Q: The target is a thioredoxin domain-containing protein from Campylobacterota, or possibly one domain of it.

Target sequence: MVERQPMPVSEYKNIKHNIGNGKPTILAFGMSHCYSCIAMSKVFAEVLKEHPEFQIYAIDGQKERIISRDIYKLKEMPTQIFFDAKGNEVFRHTGAYKKPVLDIILKKWGFV

Starting minibinder, 92 residues: GVVVKDGVKIEVDEKNRIAIISDKKHTIRFNYRNFGQRIKKQRKEAGKKASKKNVLKEFIKFVAELLKKSGFSKKQIALVKAILAKIDLGID

Folding the sequences together gives this model.
């Protein structure tokens, strides 16, 4: 069976400086052994294949518990947090959705 | 304020300009001042009116479209729209 690959995981410390750098950013929090997290990450990977310039980062919220629980106050995963070009959080969503829903969000955000 | 009806929960925190819409599968949280400021910018760039009224209408339209595509019912969406119609975006 051929599966699409999820996004490679980023370390928050290596990408946090991109939040607010003049471009929008999406942090996609998930964890291993979470089927909906993997499904959501594969949807984002499709977006990055089409738009490799987008700042979309997969963060392992279980491994980076201080970031996920203490800084961003996440209660569940998968969770996606959307930041505008100035680094302000505008929107977050918990749960998985398919690419057509993501495309609506990306269009409003000015990613496309 | 909190409304729980028809399988949807809607929370509005007017102090922090936060609206939270949730069901069993999804939680959607908006900073509606920040979202409104982005809509205002987009409307100005498109040469459209960017009044609080027009920005609020566009915010509600986006939320409704997102909920529809996420599988919320017409009844649930109508409730969300009615509640959001009363918010003050907090934009200038």
């Amino acid at each position: 069976m051929v599966e699409r690959q999820p996004m490679p995981v980023s370390e928050y410390k290596n990408i946090k400086h991109n939040i607010g750098n003049g471009k929008p950013t999406i942090l996609a929090f998930g964890m291993s052994h979470c089927y909906s997290c993997i499904a959501m990450s594969k949807v984002f990977a499709e977006v990055l294949k089409e738009h490799p310039e987008f700042q979309i980062y997969a963060i392992d919220g279980q491994k980076e518990r201080i970031i996920s629980r203490d800084i961003y106050k996440l209660k569940e995963m998968p969770t996606q947090i959307f930041f505008d070009a100035k680094g302000n959080e505008v929107f977050r969503h918990t749960g998985a959705y398919k690419k057509p829903v993501l495309d609506i969000i990306l269009k409003k955000w000015g990613f496309v | 304020g909190v409304v729980v009806k028809d399988g949807v929960k809607i929370e509005v925190d007017e102090k922090n300009r936060i609206a939270i819409i949730s069901d069993k599968k999804h939680t959607i949280r908006f900073n509606y001042r920040n979202f409104g400021q982005r809509i205002k910018k987009q409307r100005k760039e498109a040469g459209k009116k960017a009044s609080k009224k027009n920005v609020l209408k566009e915010f509600i339209k986006f939320v409704a479209e997102l909920l529809k595509k996420s599988g919320f019912s017409k009844k649930q969406i109508a409730l969300v729209k009615a509640i959001l119609a009363k918010i003050d975006l907090g934009i200038d």

Where do they meet?

A: The binder's fourth strand pairs with the target strand running from Val90 to Thr94. Its two helices cover the target's Phe91 and a helix bearing Ile104, Ile105, Lys108 and Trp109. All structures and binding changes here are computed predictions, not observations.

Q: With the starting design as the baseline, what does L66Q do?

A: It comes out far behind in the prediction. Leu66, in the binder's second helix, rests against the target's Phe91 and Ile105. Glutamine yields no reliable pose, probably because its polar amide suits this greasy patch poorly.

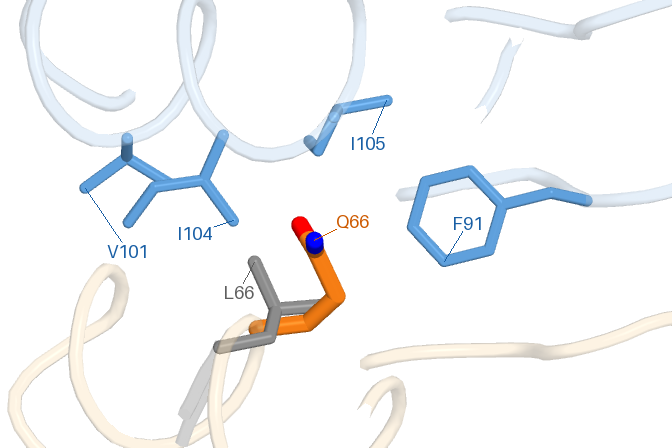
L66Q overlaid on the earlier pose, with the old side chain gray, the new one orange, and target Phe91 and Ile105 blue. Only one of the repeated predictions is pictured each time, with dashes for its possible hydrogen bonds; the description keeps to bonds found in a majority of the models.

Q: And F62I, one turn away?

A: That candidate falls far behind the baseline. Phe62 lies across the target's Ile104, Ile105 and Lys108, whereas the isoleucine variant cannot be placed confidently. Its shorter, beta-branched side chain may fit badly or destabilize the helix.

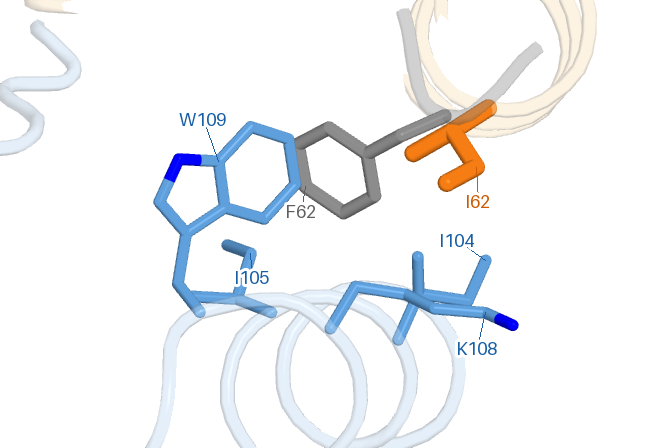
F62I beside target Ile104, Ile105, Lys108 and Trp109.

Q: What about R38D, in the first helix?

A: The prediction puts it behind. Arg38 leans on the target's Trp109 and hydrogen-bonds to its backbone. Aspartate leaves the docking uncertain and may be too short to reach.

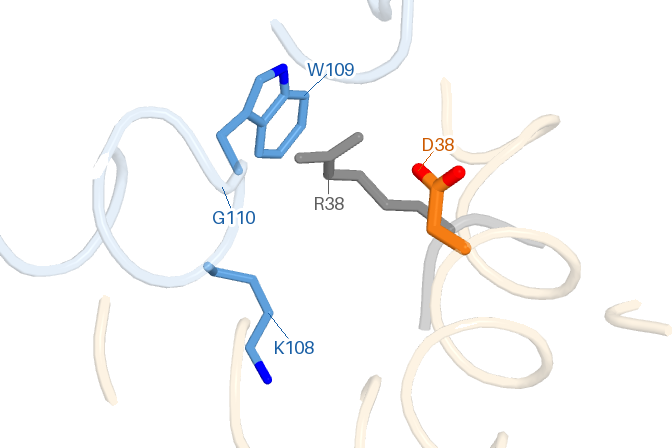
R38D overlaid on the earlier pose, near target Trp109.

Q: How does R29D fare?

A: It lands far behind. On the pairing strand, Arg29 makes a salt bridge with the target's Glu89 and a backbone hydrogen bond with its Arg92, touching that residue despite their like charges. No dependable pose emerges with aspartate, which may repel Glu89 and weaken the strand.

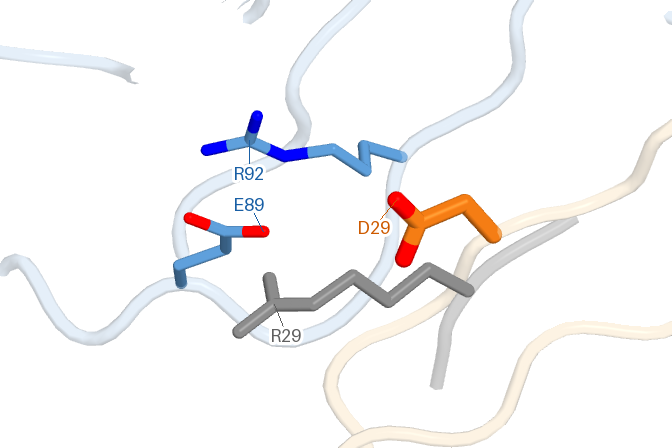
R29D overlaid on the earlier pose, with target Glu89 and Arg92.

Q: What happens with L66S?

A: This candidate trails by a wide margin, with no settled pose. Small, polar serine presumably cannot replace leucine against the target's Phe91 and Ile105.

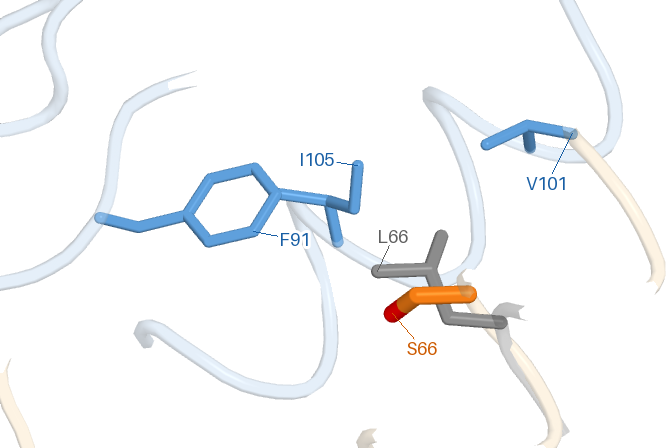
L66S near target Phe91, Val101 and Ile105.

Q: And F62K?

A: It comes out far behind, and its placement is uncertain. Lysine replaces an aromatic ring with a positive charge, likely unwelcome beside the target's Ile104, Ile105 and Lys108.

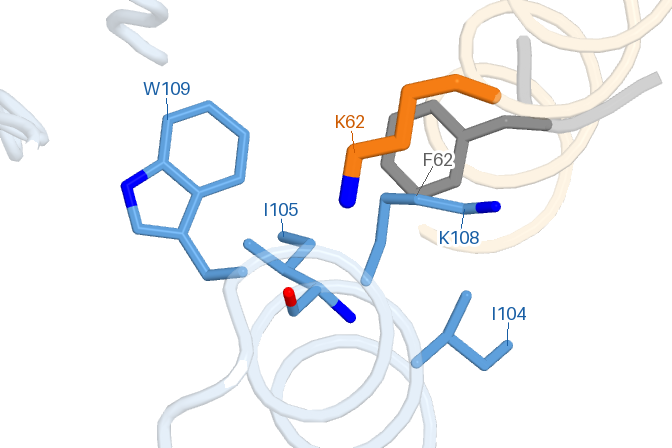
F62K overlaid on the earlier pose, by target Ile104, Ile105 and Lys108.

Q: What does T27D do?

A: It falls behind in the prediction. The binder's Thr27 pairs backbone to backbone with the target's Thr94. Aspartate gives no trustworthy pose, perhaps because it favors strands less than threonine does.

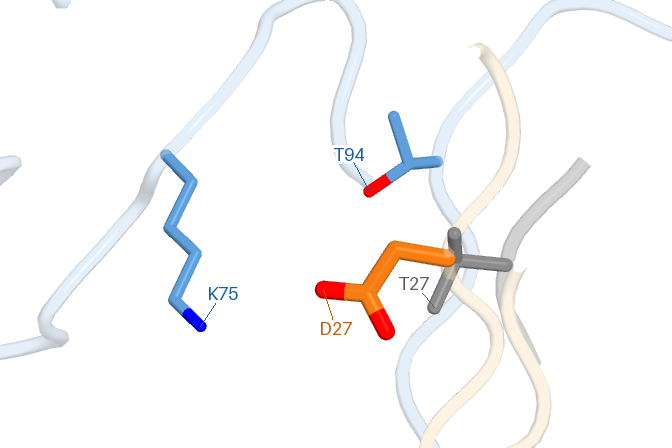
T27D with target Lys75 and Thr94.

Q: How about S70L, in the second helix?

A: It comes out far ahead and becomes the baseline. Serine only grazes the target's Val101, while leucine settles against both Val101 and Tyr97. The broader hydrophobic contact apparently outweighs losses elsewhere: binder Ile28 leaves target His93, and binder Leu66 leaves target Phe91.

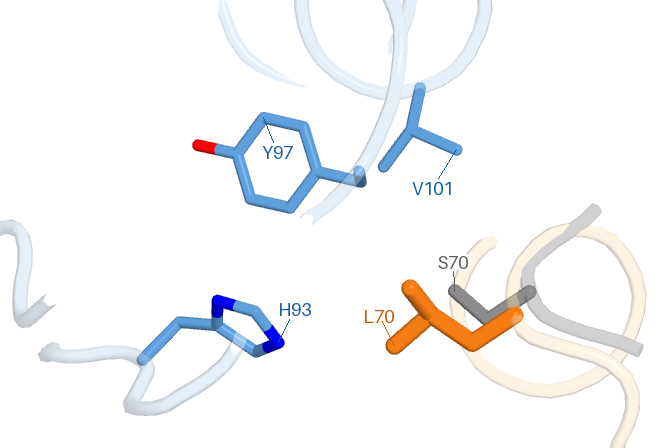
S70L among target His93, Tyr97 and Val101.

Q: With Leu70 in place, what does L66N do?

A: The prediction places it far behind. Leu66 still touches the target's Ile105 in the baseline, and asparagine leaves no convincing pose. As with glutamine and serine, polarity seems to be the problem.

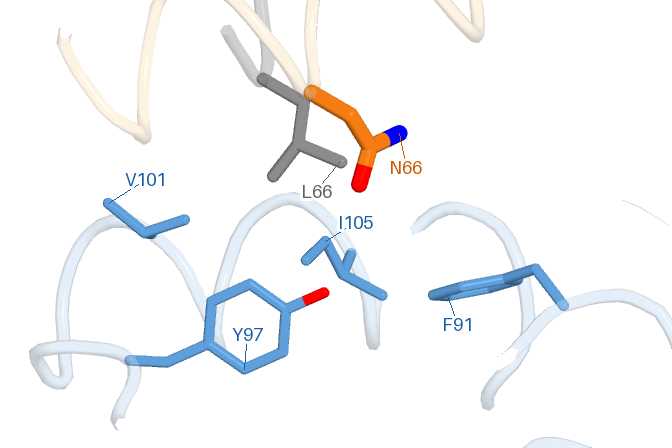
L66N near target Phe91 and Ile105.

Q: And F30W, on the pairing strand?

A: It comes out about level, so Phe30 stays. Either ring sits against the target's Phe91, and the larger one finds no additional partner.

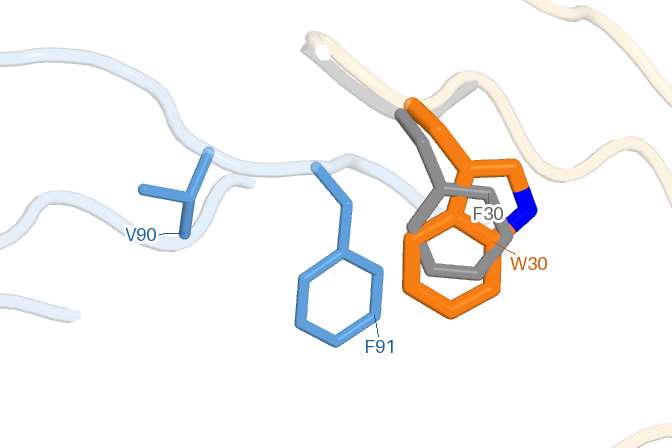
F30W beside target Val90 and Phe91.

Q: What about I39Y, in the first helix?

A: This substitution comes out behind. Ile39 just brushes the target's Lys108, and tyrosine makes no lasting contact. Binder Leu66 regains target Phe91, but binder Phe35 loses it, and binder Phe62 loses target Ile105. The bulkier ring may shift the neighboring packing.

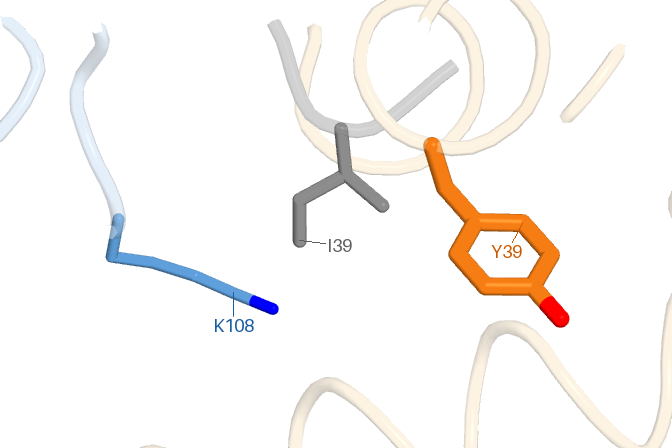
I39Y near target Lys108.

Q: How does N34L, in the same helix, compare?

A: It moves ahead in the prediction and joins Leu70 in the baseline. Asn34 touches the target's Val90 and hydrogen-bonds to the backbone of its Glu89. Leucine gives up that bond but contacts target Asn88 and Val90, while binder Leu66 recovers target Phe91. Nonpolar packing seems worth more here than the hydrogen bond.

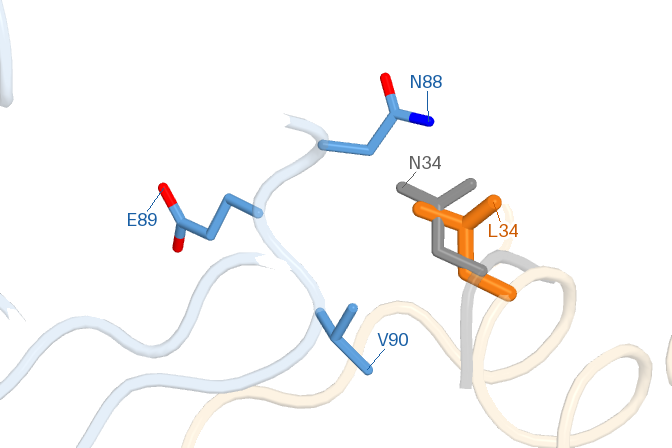
N34L beside target Asn88, Glu89 and Val90.

Q: And I28N, on the pairing strand?

A: It comes out ahead and is carried forward too. Both isoleucine and asparagine lie against the target's Phe91, so the contacts do not explain the gain.

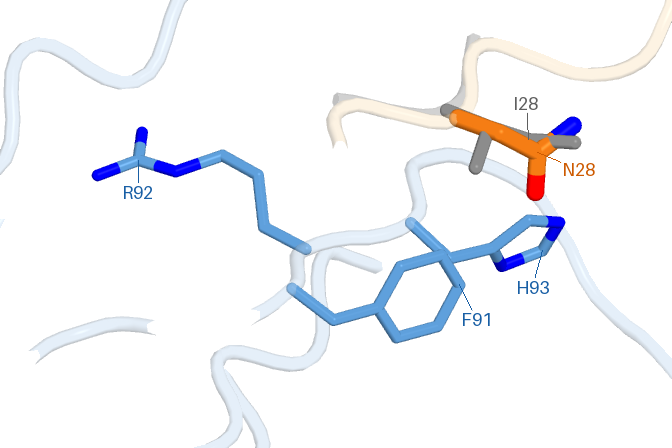
I28N with target Phe91, Arg92 and His93.

Q: What does F62L do?

A: It roughly ties with the baseline, which keeps Phe62. Leucine trades the target's Ile104, Ile105 and Lys108 for its Trp109. The binder's Gln42 and Glu58 lose their hydrogen bond and salt bridge to Lys108, while its Phe30, Phe35 and Glu65 gain contacts with target Trp109, Val90 and Lys108, respectively. Being both hydrophobic and comfortable in a helix, leucine may allow repacking that isoleucine and lysine do not.

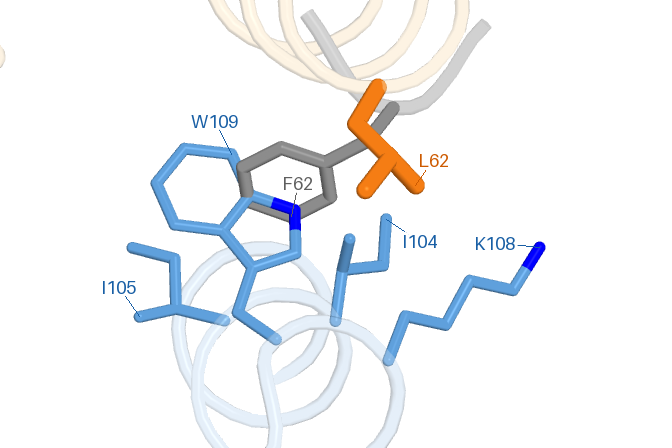
F62L beside target Ile104, Ile105, Lys108 and Trp109.

Q: What about H26W, in the loop before the pairing strand?

A: The prediction has it behind. His26 touches and hydrogen-bonds to the target's His93. Tryptophan spreads over target His93, Gly95 and Ala96 without that bond. Although binder Asn28 gains a hydrogen bond to His93 and binder Leu70 now touches it, these additions apparently fail to compensate.

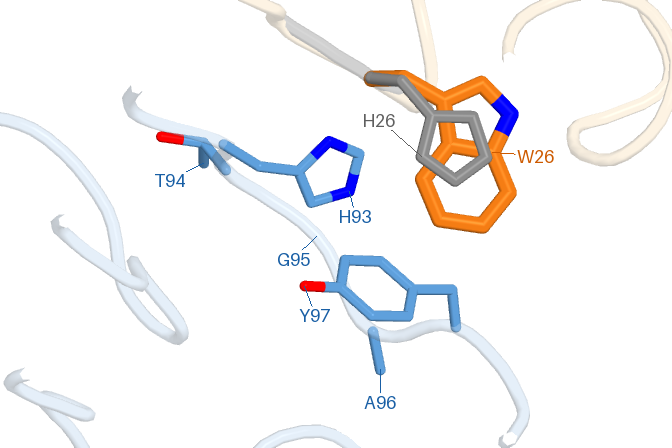
H26W near target His93, Gly95 and Ala96.

Q: How does R38E fare?

A: The outcome is essentially unchanged, and Arg38 stays. In this baseline, arginine simply rests on the target's Trp109, as does glutamate. Reach may matter more than charge, although the shorter aspartate is judged against a different baseline.

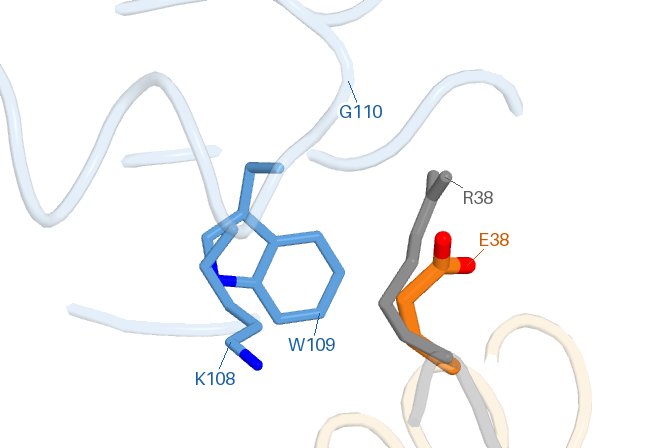
R38E by target Lys108, Trp109 and Gly110.

Q: And T27S?

A: It comes out about even, so Thr27 remains. Serine preserves the backbone hydrogen bond to the target's Thr94, suggesting that threonine's methyl group contributes little.

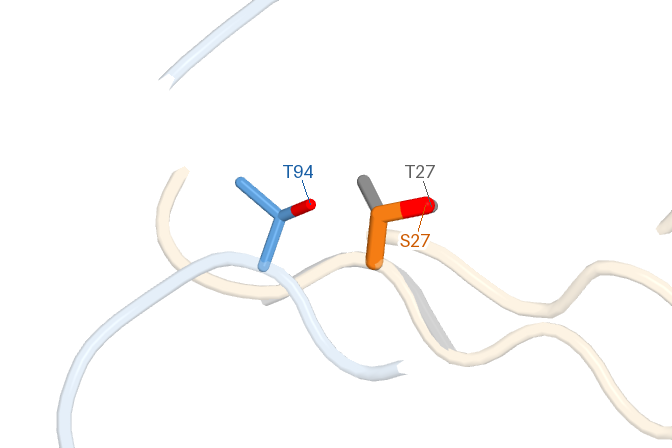
T27S beside target Thr94.

Q: Which design is best overall?

A: The candidate combining S70L, N34L and I28N comes out far ahead of the start, with a confidently predicted interface.

Its sequence: GVVVKDGVKIEVDEKNRIAIISDKKHTNRFNYRLFGQRIKKQRKEAGKKASKKNVLKEFIKFVAELLKKLGFSKKQIALVKAILAKIDLGID

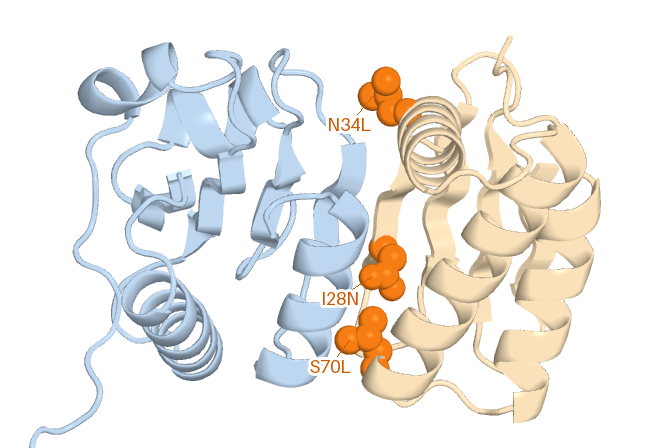
The whole final complex, with the target pale blue, the binder pale orange, and side chains that differ from the start as orange spheres.

Q: What does this target want from a binder?

A: The predictions favor a paired strand backed by hydrophobic helices. Binder positions 27, 29 and 31 make backbone hydrogen bonds to target Thr94, Arg92 and Val90. Threonine or serine suits 27 and arginine suits 29, with aspartate disfavored at both. Nearby, histidine is preferred to tryptophan at 26 and asparagine to isoleucine at 28, while 30 accepts phenylalanine or tryptophan.

On the binder's helices, predicted binding benefits from leucine at 70 against target Tyr97 and Val101, at 66 against target Phe91 and Ile105, and at 34 against target Val90. Binder position 62 takes phenylalanine or leucine, and 38 takes a long side chain of either charge that reaches target Trp109. The predictions argue against polar residues at 66, isoleucine or lysine at 62, aspartate at 38 and tyrosine at 39.